User: The target is the anti-anti-sigma factor of Lysobacter ruishenii: MGDGREHMDQGAPAGCRVKVEIGVLADGARARLSGDLDISCVASAKAALLDAIECHPELEFDLSGIRRLDAAGMQLLILCKRMASQRRHGLRLVDHSPAVIEQFELFNLAAVFGDPMVVPARSNEG

The starting nanobody, numbered sequentially along its chain, is: DVQLQESGGGLVQAGGSLRLSCAASGSVSGFNSLGWWRQAPGKEREFVARIWNDGFTRLADSVKGRFTISIDSAENTLALQMNRLKPEDTAVYYCFADRLNSYWGQGTQVTVSS

Predicted starting complex, target first:
């Protein structure tokens, strides 16, 4: 009954549903993030994202597959932007999903006013 | 909320020069970096140049020595000085600004005739 599957699963937290897929482009790279980028998953995603930043002078994070983003996920994205800047590498966040847009709106309001506020659904491009 | 508008594109003969400008609705000093990408017909968008808020610059190998990226604080604009233009520089040029979010302009056409 132990053909090794359950024995080898001890590296990831239960319920972690994040995937990071790196594609190389002619003039850079694109990391597609999908699933839940939240407190349960940030540790699983961090190493892959930081390695991609190290390896690619121009990199995009495609956020279109992110179904859930919380404050821990937001802090990981901020760390990634800082690390890229320190390396003088370009990191662009692109194709924000609705969940990502909502969290960015909450973060921006907290940063501007110092207080949390209820933010309506995004209406940027109407 | 951040709007970027490119200007300065046009038609120029090979060997000539153009200066592109990008106006931002907010202070250009509020971004971590700003840059230029370009896209020729039928090709993928490619990196041209980036300038960081500390003044460090990086340029694509294909434009090194010919293009210069700079910030004009008095005009609150990002600029790309393009010298010794070649037909392969023909493309739509996009201004890019980077903070936590990434912002793109709508592009300006540069056409270099032989």
């Amino acid at each position: 009954m132990g053909d090794g599957r359950e024995h080898m699963d001890q590296g990831a937290p239960a319920g972690c549903r994040v995937k990071v897929e790196i594609g190389v482009l002619a003039d850079g790279a694109r990391a597609r993030l999908s699933g839940d980028l939240d407190i349960s998953c940030v540790a699983s995603a961090k190493a892959a994202l930081l390695d991609a930043i190290e390896c690619h002078p121009e990199l995009e994070f495609d956020l279109s597959g992110i179904r859930r983003l919380d404050a821990a996920g937001m802090q990981l994205l901020i760390l990634c932007k800082r690390m890229a800047s320190q390396r003088r590498h370009g990191l662009r966040l692109v194709d924000h999903s609705p969940a990502v847009i909502e969290q960015f709106e909450l973060f921006n309001l907290a940063a501007v006013f110092g207080d949390p506020m209820v933010v309506p659904a995004r209406s940027n491009e109407g | 909320d951040v709007q970027l508008q490119e200007s300065g594109g046009g038609l120029v003969q090979a060997g000539g020069s153009l200066r592109l400008s990008c106006a931002a609705s907010g202070s250009v000093s509020g971004f971590n970096s700003l840059g230029w990408w370009r896209q020729a017909p039928g090709k993928e968008r490619e990196f041209v140049a980036r300038i960081w808020n500390d003044g460090f610059t990086r340029l694509a190998d294909s434009v090194k020595g010919r293009f210069t990226i700079s910030i004009d604080s008095a005009e609150n604009t990002l600029a790309l000085q393009m010298n010794r233009l070649k037909p392969e520089d023909t493309a739509v040029y996009y201004c890019f600004a980077d903070r936590l979010n990434s912002y793109w302009g709508q592009g300006t056409q540069v056409t270099v005739s032989s």

Reply: All structures here, and all verdicts on whether binding rises, falls or holds, are computed rather than measured.

User: The binder's N32 in CDR1 has no steady contact. In CDR3, R99's backbone hydrogen-bonds to target K81, while N101 hydrogen-bonds to target H96 and touches F104. With N32D+R99G+N101F, does the binder hold on any differently?

Reply: Yes, it is predicted to hold on far better, and this candidate becomes the parent. The pose shifts: D32 forms a salt bridge with target K81, and binder D98 trades K81 for R92. G99 keeps the backbone bond, F101 rests against target H96 and F104, and binder L100 gains a backbone bond to H96. Charge pairing and aromatic packing may both help, but no swap is isolated.

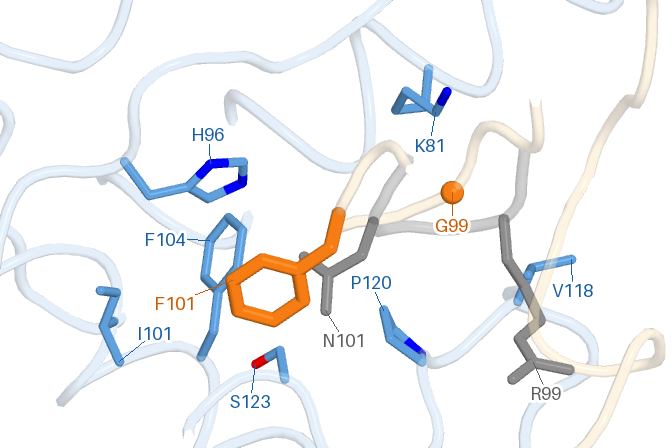
N101F and R99G near target K81, H96 and F104, with old side chains gray, new ones orange and target residues blue. Throughout, dashed lines are the polar contacts of just the one model drawn; the text follows the consensus of the predictions, so the two can differ.

User: S102 in CDR3 touches target R92 and hydrogen-bonds to the backbone of L93. Would S102Y lose grip?

Reply: Yes, its predicted grip loosens greatly. Y102 still touches R92, but the L93 bond disappears and binder D98 switches from R92 to K81. Tyrosine probably cannot place its hydroxyl where the short serine does.

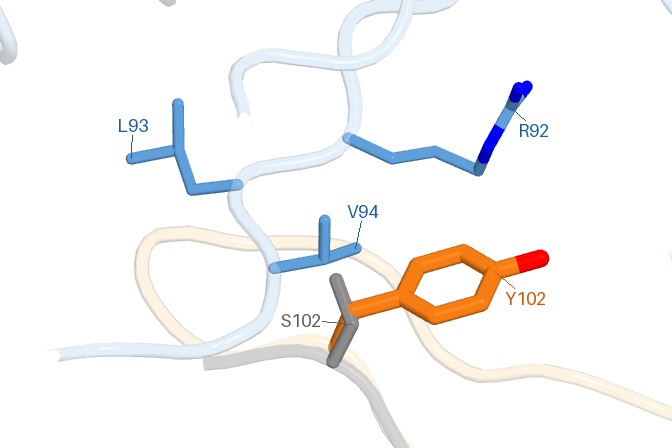
S102Y beside target R92 and L93.

User: F56 in CDR2 lies against target R88. Does F56D hurt binding?

Reply: No, predicted binding is essentially unchanged, and the parent stays. In a shifted pose, D56 keeps the contact and adds a salt bridge to R88. That may add little because binder D54 already pairs with this arginine.

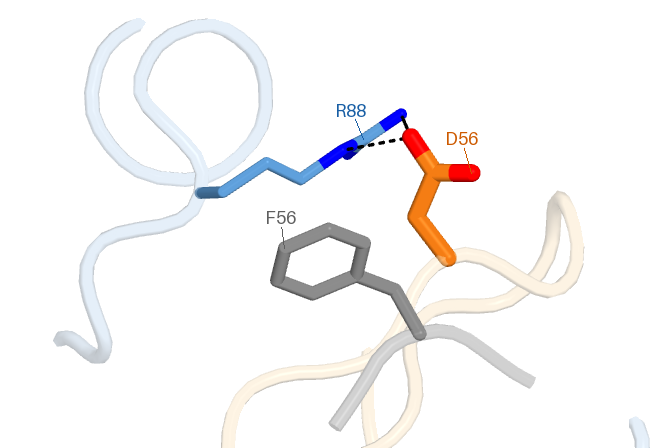
F56D beside target R88.

User: Binder F56 touches target R88, D98 pairs with R92, and F101 meets H96 and F104. Characterise the binding outcome of F56D+D98N+F101L.

Reply: Impaired binding is predicted. D56 pairs with R88, N98 touches R92 without a salt bridge, and L101 adds target L109. New contacts also appear at target M117, V118 and V119. Since F56D alone is neutral, the lost charge at 98 or ring at 101 is the likelier cause.

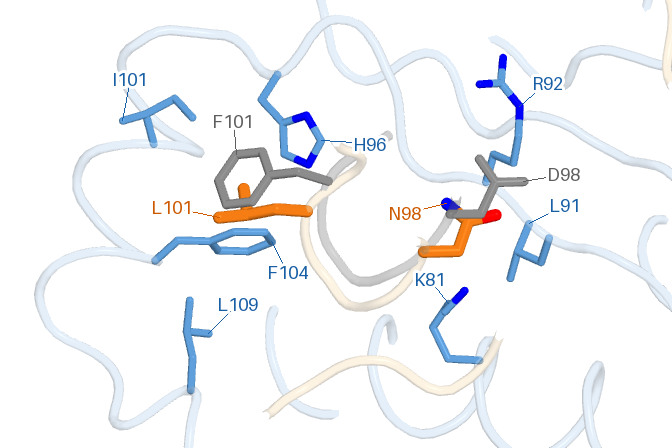
F101L and D98N near target R92, H96, F104 and L109.

User: N53 in CDR2 has no steady target contact. Does N53V leave binding intact?

Reply: Yes, it is essentially untouched in the prediction, and the swap is not kept. The pose shifts, but V53 finds no steady partner either, which probably explains the tolerance.

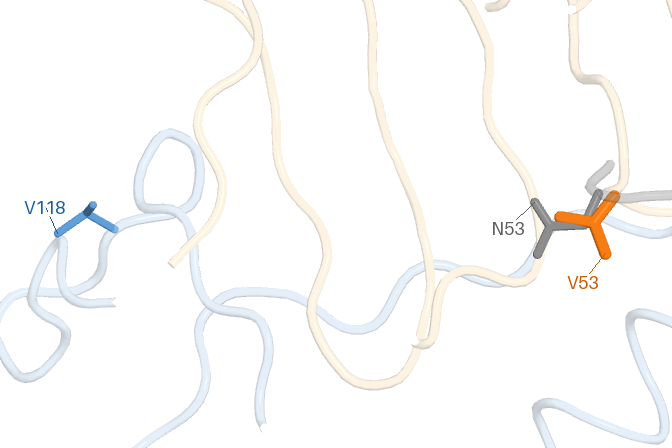
N53V with target V118.

User: D98 in CDR3 forms a salt bridge with target R92. Characterise the effect of D98L on binding.

Reply: Strongly unfavourable: predicted binding suffers, and the complex cannot be placed reliably. Leucine is roughly aspartate's size but has no charge, so it presumably leaves the arginine poorly matched.

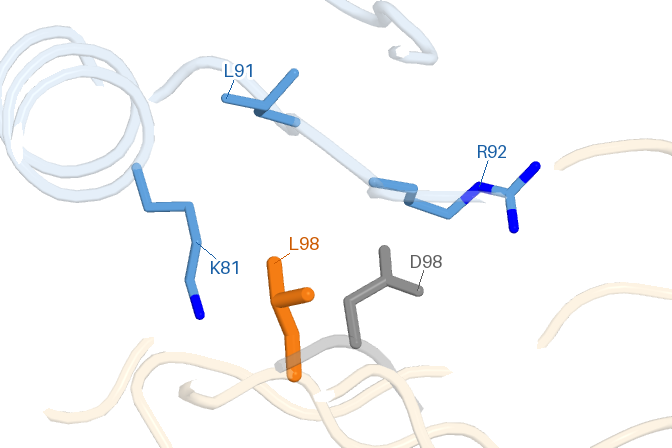
D98L near target K81 and R92.

User: Binder S102 touches target R92 and bonds to L93's backbone. If we swap in S102D, does the binder hold on any differently?

Reply: Yes, it is expected to lose hold. The pose shifts and D102 pairs with R92, but the L93 bond goes and binder D98 again turns to K81. As with tyrosine, those losses seem to matter, and a new salt bridge does not make up for them.

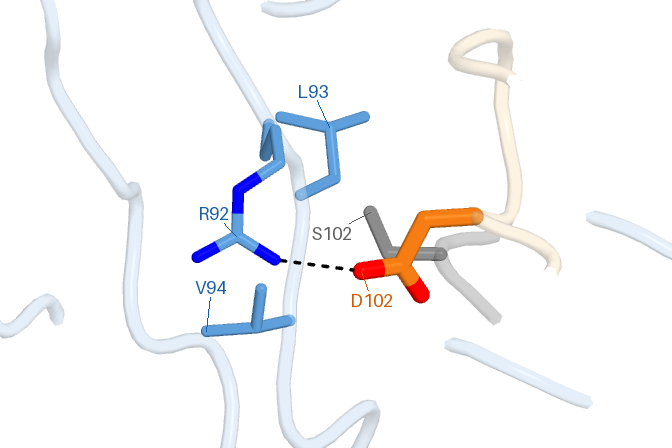
S102D beside target R92 and L93.

User: In CDR3, F96 grazes target R92. L100 makes a backbone bond to target H96 and touches F104 and F107, while F101 meets H96 and F104. Would F96D+L100R+F101D lose grip?

Reply: Yes, the modelled grip loosens drastically, with no dependable pose. Three hydrophobic side chains become charged, two of them facing the target's phenylalanine patch. Burying charge there is probably costly, though the blame cannot be divided.

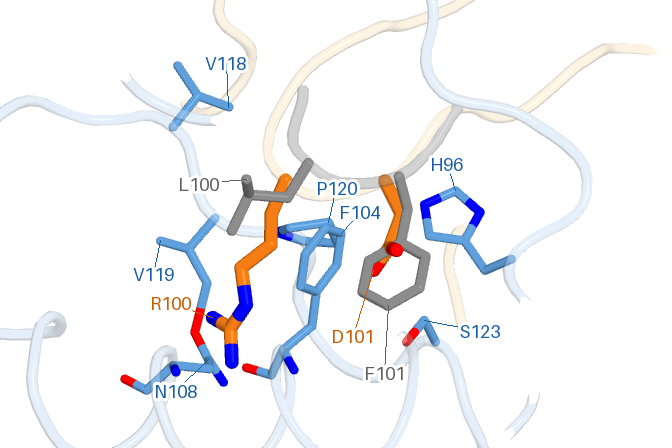
L100R and F101D near target H96 and F104, with the variant laid onto the parent's pose.

User: Binder F56 rests on target R88. Does F56G hurt binding?

Reply: No, it is predicted to help, and this candidate becomes the parent. G56 only brushes R88, and framework W37 loses contact with target R92, so the contacts do not explain the gain. Glycine may let the CDR2 turn adopt a backbone shape less comfortable for phenylalanine or aspartate.

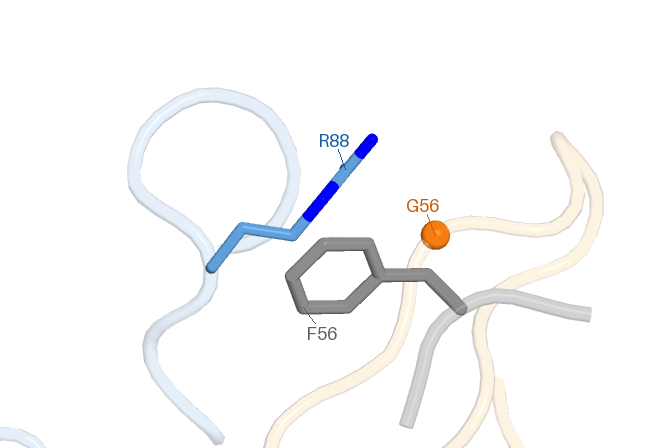
F56G beside target R88.

User: In this parent, D98 still pairs with target R92. Characterise the binding outcome of D98Y.

Reply: Severely impaired binding is predicted. Y98 lies against R92, but the salt bridge is gone. Apparently touching this arginine is no substitute for offsetting its charge.

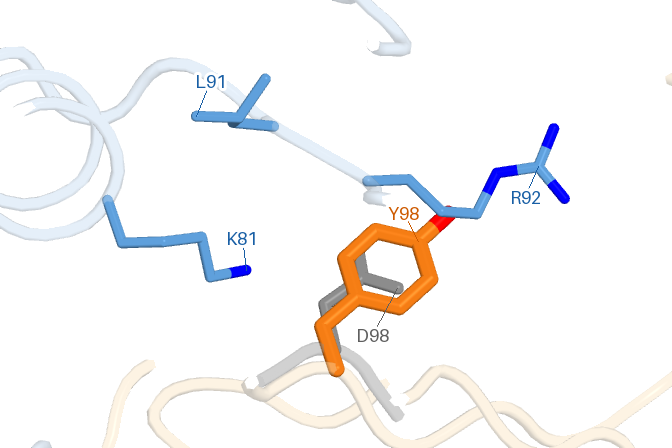
D98Y near target K81 and R92.

User: Binder D32 pairs with target K81 and D98 with R92, while R50 in CDR2 pairs with E58 and touches G90. Does D32Y+R50Q+D98L leave binding intact?

Reply: No, it badly impairs predicted binding, and no credible pose emerges. Three salt bridges lose their binder partner at once. D98L alone is very damaging in the previous parent, so this says little about the other two swaps.

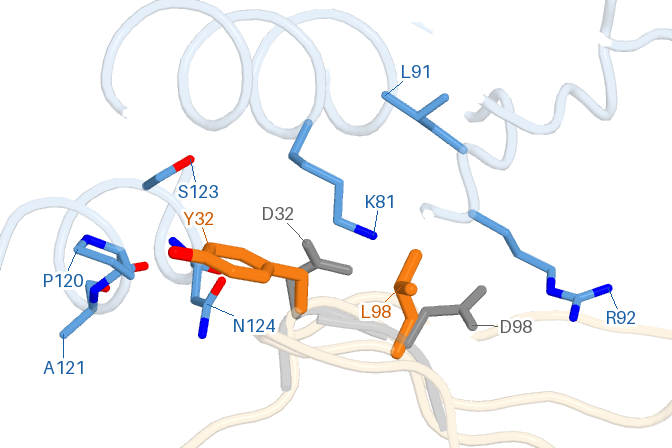
D98L and D32Y near target K81 and R92, with the variant laid onto the parent's pose.

User: G30 and F31 in CDR1 lack steady contacts. R58 in CDR2 pairs with target E58 and hydrogen-bonds to the backbones of P57 and R88. Characterise the effect of G30L+F31L+R58E.

Reply: Very unfavourable, by prediction. The pose shifts, L30 reaches target F107, N108 and A111, and L31 stays out of contact. The binder's new glutamate only skims R88, and framework R45 and F47 lose target E60 and E58 respectively. Reversing the charge beside target E58 is a plausible cause, though it is not tested alone.

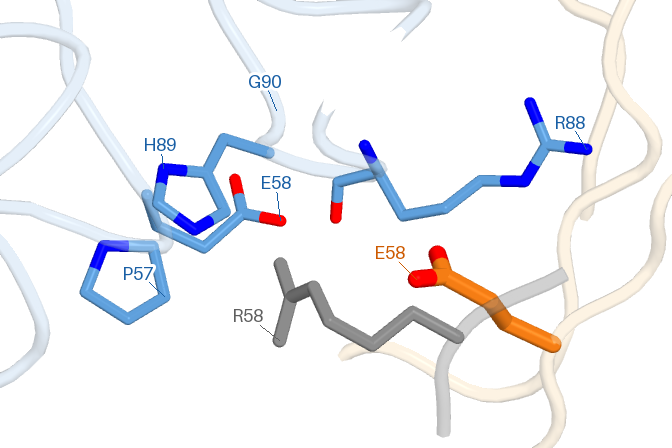
R58E near target P57, E58 and R88.

User: Binder F96 grazes target R92, D98 pairs with it, and F101 meets target H96 and F104. If we swap in F96R+D98N+F101I, does the binder hold on any differently?

Reply: Yes, its computed hold is far weaker. R96 puts a positive charge next to R92, N98 merely brushes K81, and I101 touches target F104 and L109. Binder L100 gains hydrophobic contacts, but framework R45 and W104 lose target E60 and R92. Replacing attraction with repulsion at R92 probably contributes.

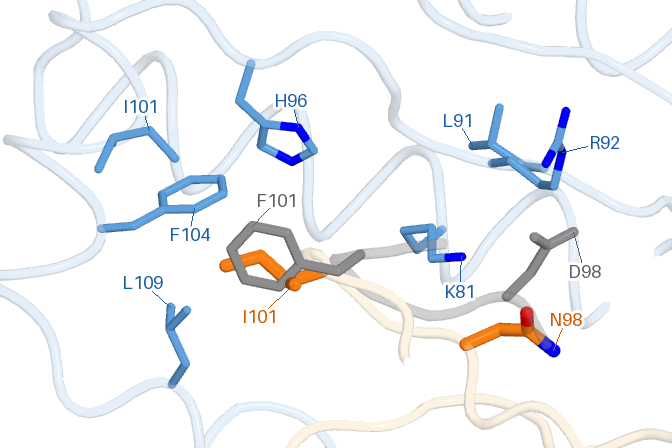
F101I and D98N near target K81, R92, F104 and L109.

User: S29 in CDR1 has no steady partner. Binder R50 pairs with target E58 and touches G90, and F101 meets H96 and F104. Would S29I+R50K+F101T lose grip?

Reply: Yes, its grip is expected to loosen sharply. I29 skims target P116, K50 keeps its charge but loses the E58 salt bridge, and T101 hardly reaches H96 and F104. Arginine's reach and phenylalanine's broad surface may both be missed.

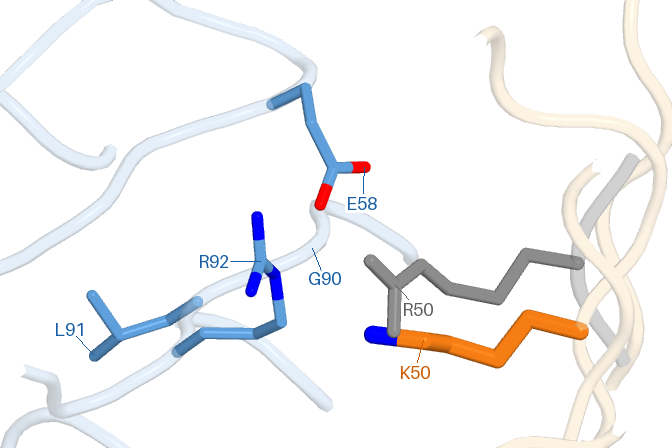
R50K near target E58, G90 and L91.

User: Binder D32 pairs with target K81, F96 grazes R92, and F101 rests on target H96 and F104. Does D32S+F96Q+F101T hurt binding?

Reply: Yes, it hurts predicted binding. S32 touches target F113 instead of pairing with K81, Q96 still grazes R92, and T101 makes only light contact with L93, H96 and F104. The lost salt bridge and thinner packing are both suspects.

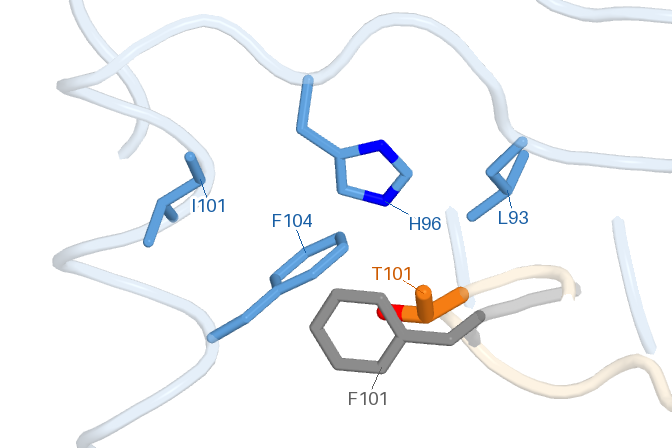
F101T near target L93, H96 and F104.

User: Binder D98 has its salt bridge to target R92. Characterise the binding outcome of D98H.

Reply: Impaired binding is predicted, though less severely than with leucine or tyrosine. The pose shifts, and H98 touches R92 without a salt bridge. Every replacement at 98 removes the negative charge, which is the likely common cause.

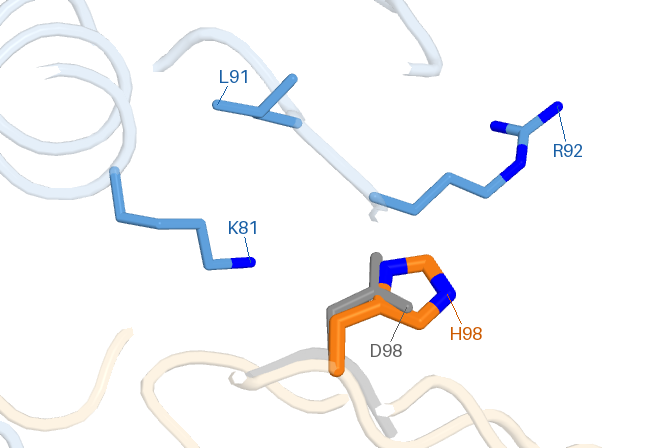
D98H near target K81 and R92.

User: Binder G30 has no steady target contact. Does G30F leave binding intact?

Reply: Yes, predicted binding is essentially untouched, and the parent stays. F30 finds no steady partner, although binder S102 regains contact with target R92. The ring probably buries too little target surface to matter.

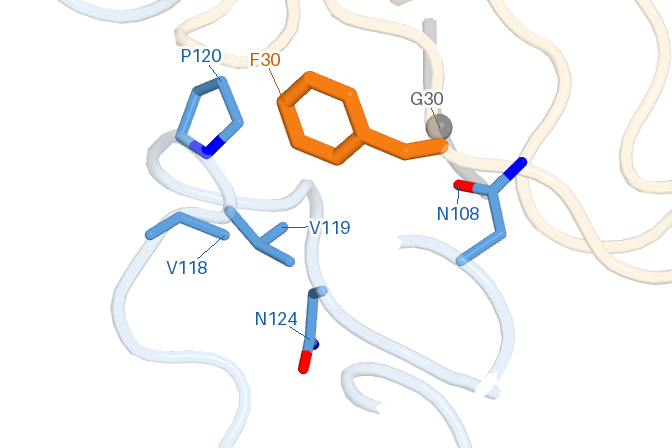
G30F with target N108, V118 and P120.

User: Which design comes out best overall?

Reply: The one carrying N32D+F56G+R99G+N101F, predicted to bind far better than the start, with a confidently modelled interface: DVQLQESGGGLVQAGGSLRLSCAASGSVSGFDSLGWWRQAPGKEREFVARIWNDGGTRLADSVKGRFTISIDSAENTLALQMNRLKPEDTAVYYCFADGLFSYWGQGTQVTVSS

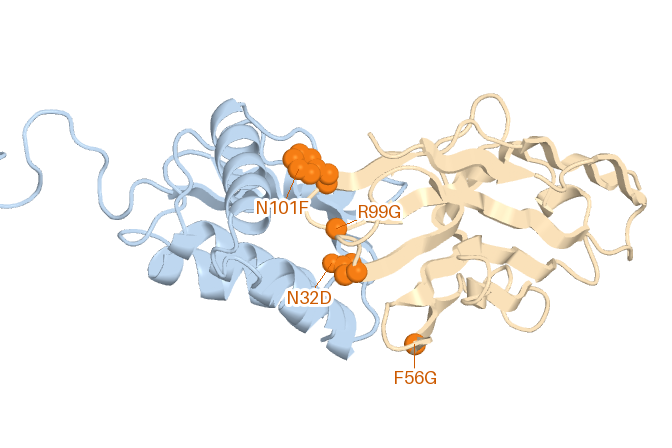
The final complex, with the target pale blue, the binder pale orange and side chains that differ from the start as orange spheres.

User: What does this target want from a binder?

Reply: The predictions favor matched charges. The clearest case is aspartate at binder 98, facing target R92. The best design also pairs D32 with target K81, D54 with R88, R50 and R58 with E58, and R45 with D27 and E60, although these are not tested singly.

They also favor serine at binder 102 for its bond to target L93's backbone, and glycine at 56. Hydrophobic L100 and F101 cover target H96 and F104, with G99 bonding to K81 through its backbone, though the evidence for these comes from combined swaps. Binder 30 and 53 tolerate the single swaps tried without gain.

By these predictions, avoid removing the charge at 98 or replacing serine at 102, even to gain a salt bridge. Be wary of charged or small polar side chains facing target F104, and of like charges beside target R92 or E58.